# Reading a minibinder's interface with KCTD21

The surface this binder covers runs from a helix on the target across neighboring strands and loops, mixing hydrophobic side chains with charged ones. The target is BTB POZ domain-containing KCTD21 from Brachionus plicatilis, possibly a single domain of it, and the binder is an 80-residue design with three helices.

Target: MENENKKIDETGKSLTKIKESFEDKIEIIYRATTDGFSAQNFHSKCDHAKKTLTIIETTDNYIFGGYTEQSWDGNCVYKDDPNAFIFSIDNNIKGTIEPTSCEEAFYCYPIYGPTFGAGHDIHISNNSNSSNHSYSQNHSYQTSLSLTGSRKFNTFEIEVFSLI

Starting binder: DDDDDDDDDDDRRRRRRRRALRWLRYAGRLKEILGDAAGLSESAFAAIFFRMFQSRAGRFDRRGQRAIVRFLLQLAEREQ

Folding the sequences together gives this model.
């Protein structure tokens, strides 16, 4: 129909304008559907960045994640970050790191994807799109609700943004 | 002839509609979660949301795409 065709054309032009407006404002440094779901893929793209926002979507379309101001590099190393937090967009919750757990805000291991907390509170396994080893729970972060719809999950997408 | 397919198409349309509505709510929630703690500007938040939408555009029907694009255009115009 003419009106729908006109709206499609306007949407395409609008997306181009939006892209030009925001392209230089923030950098996406890792997207699992493009860069691969292995932990090595994540670390090769993300280890050098300091302030990162990690956004994870499950195959059930729950979106959750975490924020840290320290880099993801290291081998079997917990990172200290008193400003770290995790969140669930679907459950509209945000959990800051417990003050007594700040030295264990997130964990860096070459065969782990993004992993937060000592419990761990969020663990993204290697090749998380094809294994059921990723999980979430309440441990080091001040959360009272489930971050995801299920304790164990498969990932559909992982995105990491460098906040500069 | 394609009655069984009609039921599957309705479920797909229902899921796409639900995704579009959730996505608009996500913008407000993401802004609340990030804006105070990370010190993000409105434009940085908008860039994050745009990148998430861009990679997922095929999940939305045309109505949902227009609603999200309108929201993003409003953010682009409100730059202060």
């Amino acid at each position: 129909m003419e009106n729908e065709n006109k709206k499609i054309d306007e949407t395409g032009k609008s997306l181009t304008k939006i892209k030009e407006s925001f392209e230089d404002k923030i950098e996406i440094i890792y997207r699992a559907t493009t860069d691969g779901f292995s932990a090595q893929n994540f670390h090769s793209k993300c280890d050098h960045a300091k302030k990162t926002l990690t956004i994870i979507e499950t195959t059930d379309n729950y979106i959750f994640g975490g924020y840290t101001e320290q880099s993801w590099d290291g081998n079997c190393v917990y990172k200290d970050d008193p400003n770290a937090f995790i969140f669930s967009i679907d459950n509209n919750i945000k959990g800051t790191i417990e003050p007594t757990s700040c030295e264990e805000a997130f964990y860096c291991y070459p065969i782990y994807g993004p992993t937060f907390g000592a419990g761990h509170d969020i663990h993204i396994s290697n090749n998380s799109n094809s294994s059921n080893h990723s999980y979430s729970q309440n441990h080091s972060y001040q959360t009272s609700l489930s971050l995801t719809g299920s304790r164990k999950f498969n990932t559909f997408e992982i995105e990491v943004f460098s906040l500069i | 002839d394609d009655d069984d397919d009609d039921d599957d198409d309705d479920d797909r349309r229902r899921r796409r509609r639900r995704r579009a509505l959730r996505w608009l709510r996500y913008a407000g929630r993401l802004k609340e979660i990030l804006g105070d703690a990370a010190g993000l500007s409105e434009s940085a938040f908008a860039a994050i949301f745009f990148r998430m939408f861009q990679s997922r555009a095929g999940r939305f029907d045309r109505r949902g795409q227009r609603a999200i694009v309108r929201f993003l255009l409003q953010l682009a115009e409100r730059e202060q």

Every structure and every effect on binding here is computed, not measured. Each round makes substitutions in the template, the best binder so far, and is judged against it.

## Round 1: E32L and A38N

What happens with leucine at 32 in the binder's first helix and asparagine at 38 in the following loop?

Prediction: Affinity is essentially unchanged, and the template stays. Glu32 only grazes target Asn92, and leucine finds no lasting partner. Position 38 shifts from target Tyr67 to Phe85, which binder Ala37 lets go. Little seems gained or lost overall.

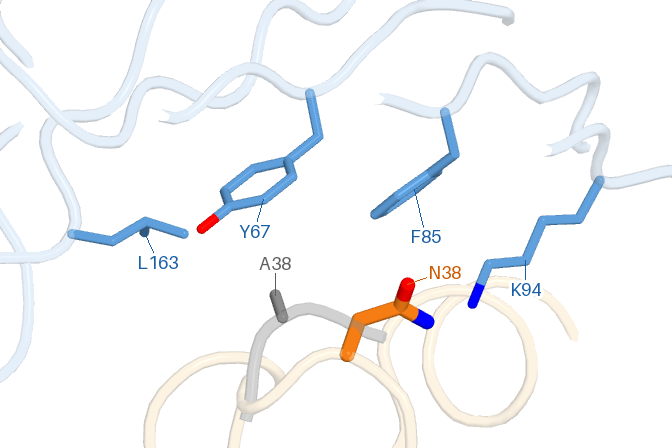
A38N near target Tyr67 and Phe85, with the old side chain gray, the new one orange and target residues blue, as in all close-ups. Dashes in these pictures mark polar contacts in a single prediction; the text follows the consensus of the predictions, so the two can differ.

## Round 2: I48L and F50P

How does the second helix respond to leucine at 48 and proline at 50?

Prediction: Computed affinity falls sharply, and the pair is dropped. Ile48 had rested against target Ile26, Leu53 and Phe161, and Phe50 against Ile18 and Lys19. The variant cannot be placed reliably on the target. Proline removes an aromatic ring and disrupts helical hydrogen bonding, making it the likelier cause, though neither substitution is tested alone.

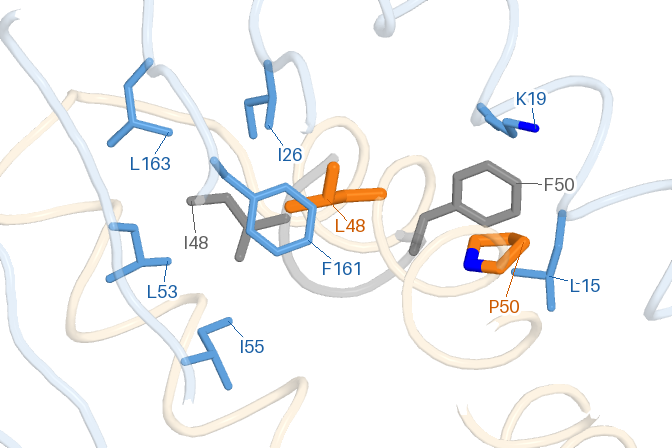
I48L and F50P with target Lys19, Ile26, Leu53 and Phe161.

## Round 3: R29N and A47S

What do asparagine at 29 in the first helix and serine at 47 in the second bring?

Prediction: The pair is computed to be favorable and becomes the template. Arg29 hydrogen-bonds to the backbone of target Ile89 and Asp90. The shorter Asn29 keeps the Ile89 bond and stays against Asn92, which now also bonds to binder Glu32. Ser47 touches target Ile26, as alanine does. This round alone cannot divide the credit.

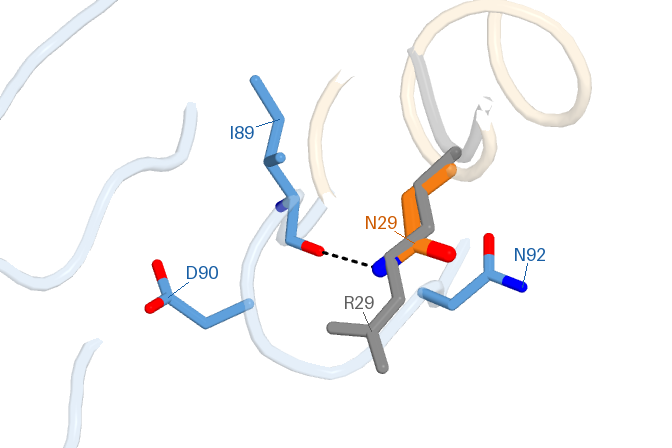
R29N beside target Ile89, Asp90 and Asn92.

## Round 4: N29R

What if arginine returns to 29 while Ser47 remains?

Prediction: Modelled affinity falls, so Asn29 is kept. Arginine regains the bond to target Asp90's backbone and the packing against Ile89, while binder Glu32 loses its bond to Asn92. Extra contacts need not help: a compact amide may suit this loop because a long, flexible side chain costs more to hold in place.

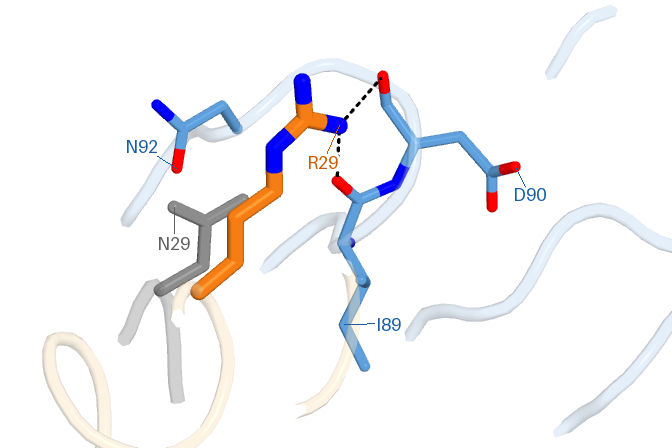
N29R beside target Ile89, Asp90 and Asn92.

## Round 5: S47A

And if alanine returns to 47 while Asn29 remains?

Prediction: Affinity holds level, and the template keeps Ser47. Both residues touch target Ile26, and alanine also meets Phe22. The hydroxyl appears dispensable, which leaves Asn29 as the source of the gain in round 3.

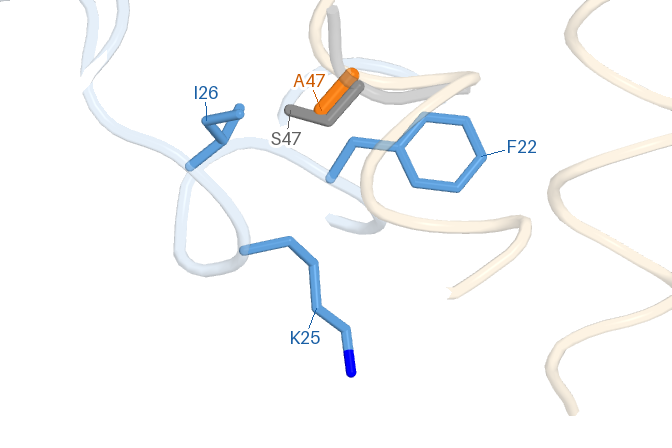
S47A near target Phe22 and Ile26.

## Round 6: R51Q

How does glutamine compare with arginine at 51, in the second helix?

Prediction: Computed affinity rises, and Gln51 joins the template. Both residues lie against target Phe161 and hydrogen-bond to the backbone of Ile26. Glutamine adds contact with Lys19, while the position's backbone bond to Arg31 disappears. Removing a positive charge near target Lys19 and Arg31 plausibly relieves repulsion. Farther away, binder Leu30, Ile33 and Leu34 pick up target Phe87, Lys94 and Phe85, respectively, although some other packing is lost.

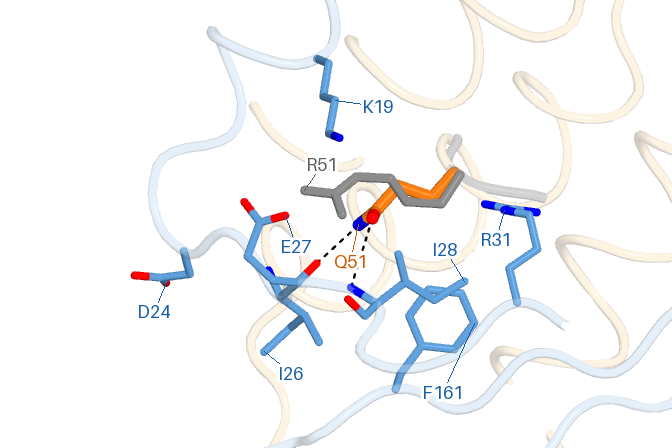
R51Q among target Lys19, Ile26, Arg31 and Phe161.

## Round 7: S55A and L73E

What follows from alanine at 55 in the second helix and glutamate at 73 in the third?

Prediction: The computed effect is neutral, so neither is adopted. Alanine cannot make Ser55's hydrogen bond to target Arg31. Glu73 keeps Leu73's contact with target Ile18 but not with Phe22. Neither lost interaction seems essential.

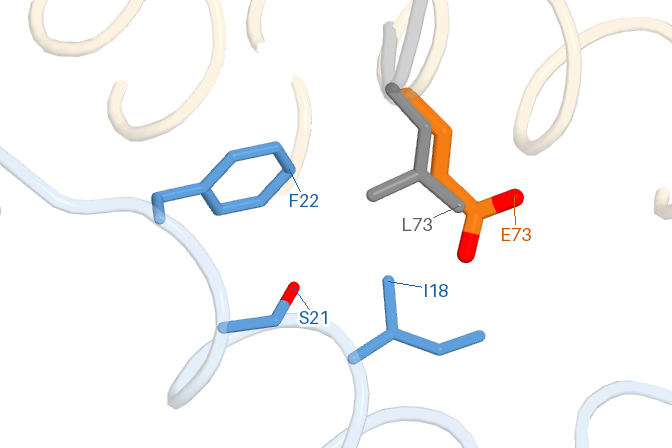
L73E near target Ile18 and Phe22.

## Round 8: Q51D and Q65R

Suppose 51 becomes aspartate and 65, in the third helix, becomes arginine?

Prediction: Affinity stays about the same, as does the template. Asp51 forms a salt bridge with target Lys19 and a backbone hydrogen bond to Arg31, but gives up glutamine's bond to Ile26, perhaps an even trade. Gln65 merely brushes target Thr11 and Leu15, and arginine makes no stable contact.

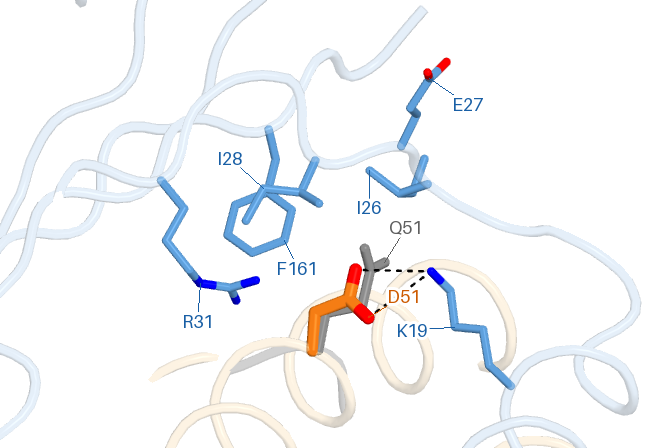
Q51D among target Lys19, Ile26, Arg31 and Phe161.

## Round 9: A38V

What does valine do at 38, in the binder's loop?

Prediction: The substitution is computed to be unfavorable, and Ala38 stays. Alanine sits against target Tyr67 and Leu163; valine keeps Tyr67 but exchanges Leu163 for Phe85. Binder Leu30 loses target Phe87, and Ile33 loses Lys94. Since asparagine was tolerated in round 1, albeit alongside E32L, valine's branching close to the backbone may matter more than its size.

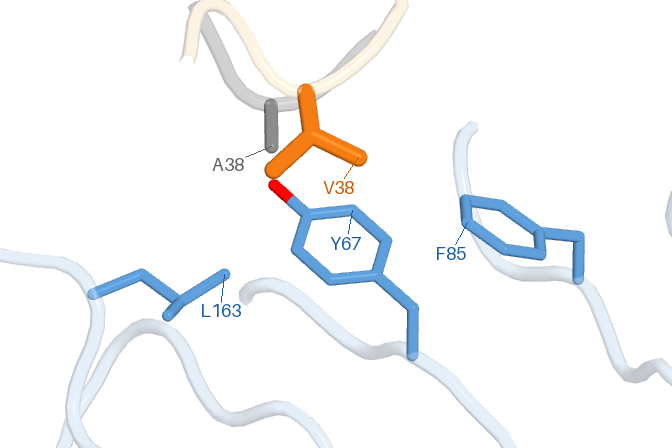
A38V with target Tyr67, Phe85 and Leu163.

## Round 10: L34W and A76W

What comes of tryptophan at both 34 in the first helix and 76 in the third?

Prediction: Modelled affinity falls steeply, and both are discarded. Trp34 adds target Ile55 and Phe87 to leucine's partners, Leu53 and Phe85. Trp76 adds target Ser21 to alanine's Phe22. Yet binder Glu32 and Ile33 lose their hydrogen bonds to target Asn92 and Lys94. One or both rings may wedge the binder out of position.

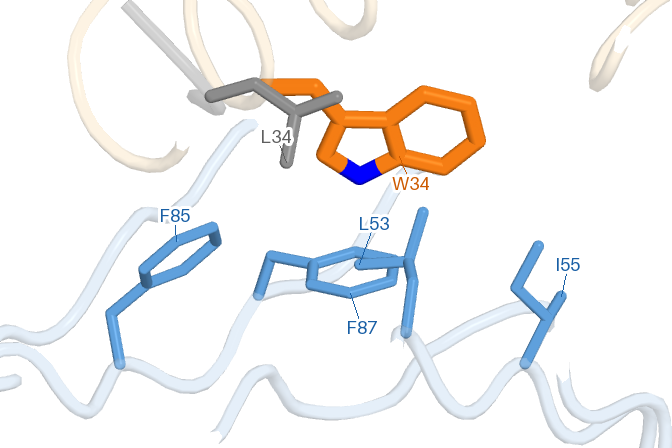
L34W against target Leu53, Ile55, Phe85 and Phe87.

## Round 11: E32D and L72F

How does the binder fare with aspartate at 32 and, in the third helix, phenylalanine at 72?

Prediction: Expected affinity falls, leaving the template as it is. The shorter Asp32 loses glutamate's hydrogen bond to target Asn92, although binder Asn29 gains one. Leu72 only skims target Phe22, whereas Phe72 leans on Ile18. Binder Leu30, Ile33 and Gln51 each give up some packing, suggesting a shifted fit that could stem from either substitution.

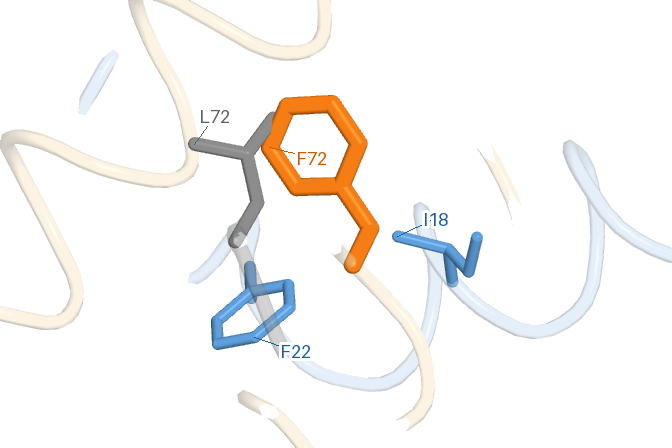
L72F near target Ile18 and Phe22.

## Round 12: Q51D

What does aspartate at 51 do by itself?

Prediction: There is no appreciable change in computed affinity, and Gln51 remains. Aspartate again trades the bond to target Ile26 for a salt bridge with Lys19 and a backbone bond to Arg31, while keeping Phe161. Neutral and acidic residues do about equally well, supporting the idea that arginine's charge or length was the liability.

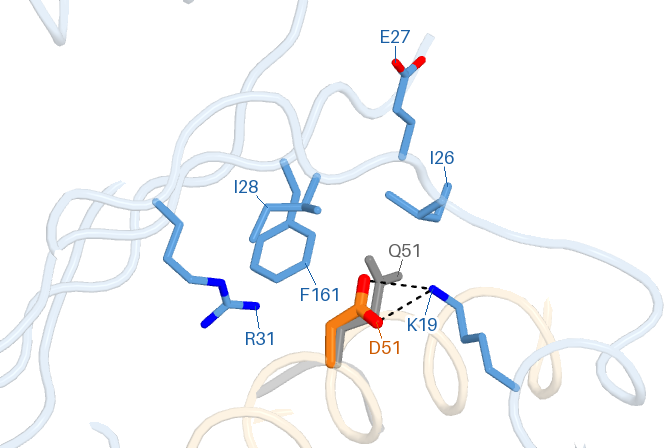
Q51D with target Lys19, Ile26, Arg31 and Phe161.

## Round 13: I33M and L72A

What about methionine at 33 in the first helix, together with alanine at 72?

Prediction: This pair is computed to be strongly unfavorable and is set aside. Ile33 nestles among target Phe85, Phe87, Asn92 and Lys94. Methionine loses Phe85 and reaches Ile89 and Ile93, while binder Glu32 loses its bond to Asn92. Position 72 hardly meets the target either way. Methionine may fit less snugly, or alanine may weaken the binder's own core; the contacts cannot decide.

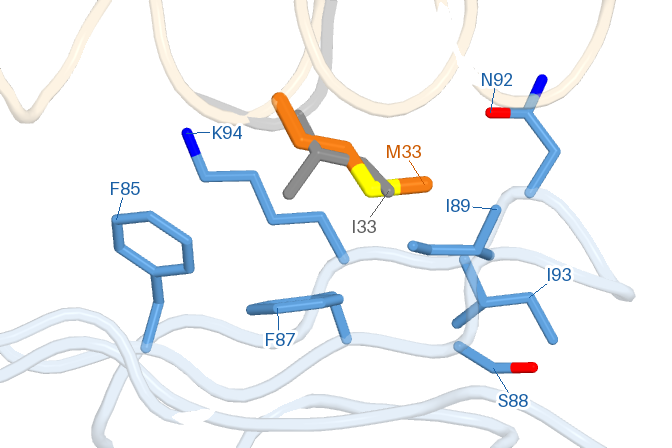
I33M among target Phe85, Phe87, Ile89, Ile93 and Lys94.

## Round 14: S47D

How is aspartate received at 47?

Prediction: Affinity is about level, so Ser47 stays. Like serine in this template, aspartate touches target Phe22 and hydrogen-bonds to the backbone of Ile26. It adds a salt bridge to Lys19 and contact with Lys25. The cost of stripping water from the charges may offset their attraction.

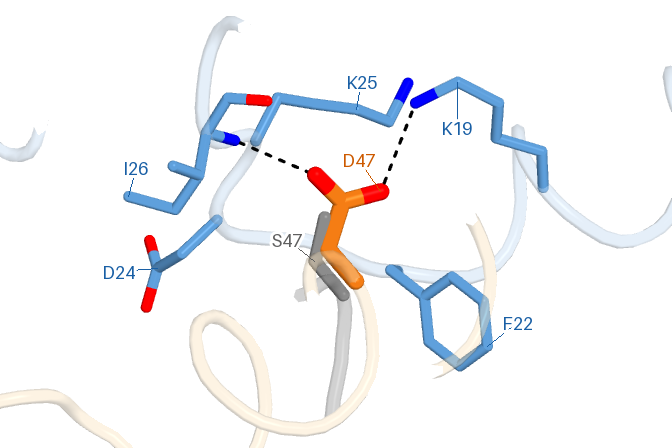
S47D with target Lys19, Phe22, Lys25 and Ile26.

## Round 15: I33E and A37F

What results from glutamate at 33 and phenylalanine at 37, in the loop?

Prediction: Computed affinity falls a long way, and neither is carried forward. Glu33 gains a salt bridge to target Lys94 but loses isoleucine's backbone bond to it and its contacts with Phe85, Phe87 and Asn92. Phe37 keeps alanine's contact with target Phe85 and extends to Lys94 and Thr96. A charge probably substitutes poorly for hydrophobic packing here, though the added ring may share the blame.

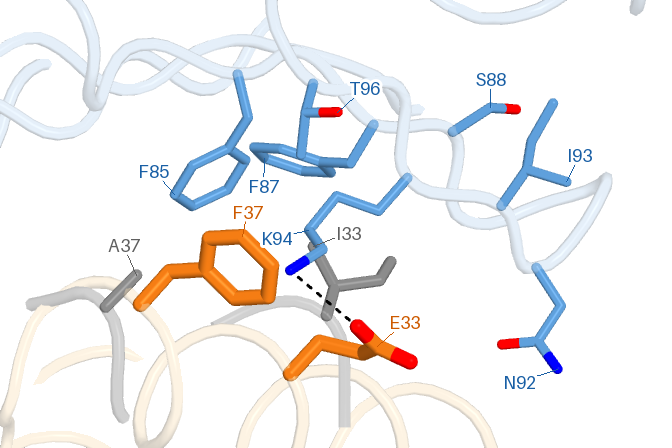
I33E and A37F near target Phe85, Phe87, Lys94 and Thr96.

## Round 16: E32R

What does reversing the charge at 32 do?

Prediction: The reversal is computed to be neutral, and Glu32 is retained. Arginine hydrogen-bonds to target Asn92, as glutamate does. An amide can both donate and accept hydrogen bonds, which may explain why either charge serves.

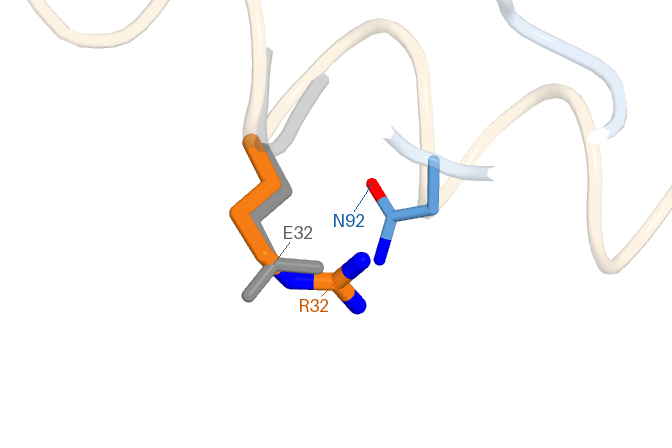
E32R beside target Asn92.

## What this target asks of a binder

The best design is the template from round 6, carrying R29N, A47S and R51Q. Its predicted affinity is far above that of the start, and its interface is modelled with confidence.

Final binder: DDDDDDDDDDDRRRRRRRRALRWLRYAGNLKEILGDAAGLSESAFASIFFQMFQSRAGRFDRRGQRAIVRFLLQLAEREQ

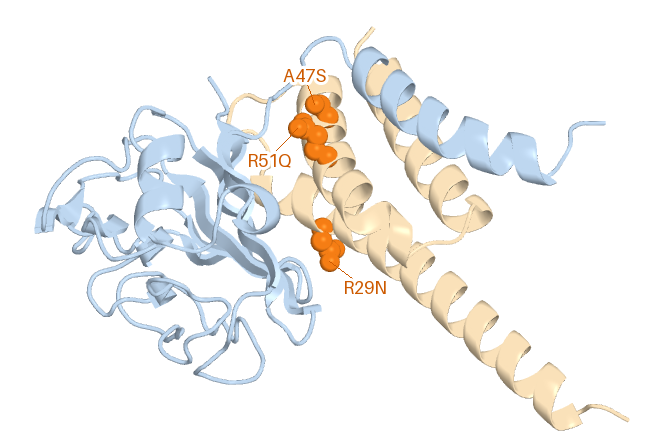
The whole final complex, with the target pale blue, the binder pale orange and side chains that differ from the start as orange spheres.

The predictions favor a hydrophobic center: binder Leu30, Ile33 and Leu34 over target Phe85, Phe87 and Leu53, Ile48 against target Ile26 and Phe161, and Phe50 along the target helix at Leu15 and Ile18. The evidence for keeping these comes from contacts and paired substitutions, so their individual weight is uncertain. Binder Arg56 and Arg59 form salt bridges to target Glu57, and Arg56 also to Glu159, but neither is tested.

The clearest computed preferences are polar: asparagine at binder position 29, bonded to the backbone of target Ile89, and glutamine or aspartate at 51, near target Lys19. Position 47 accepts alanine, serine or aspartate, and 32 accepts glutamate or arginine.

The predictions argue against arginine at 29 or 51 and valine at 38. More tentatively, they discourage proline in the second helix, replacing Ile33, and adding large rings at 34, 37, 72 or 76. On this surface, an extra contact or salt bridge does not by itself raise predicted affinity.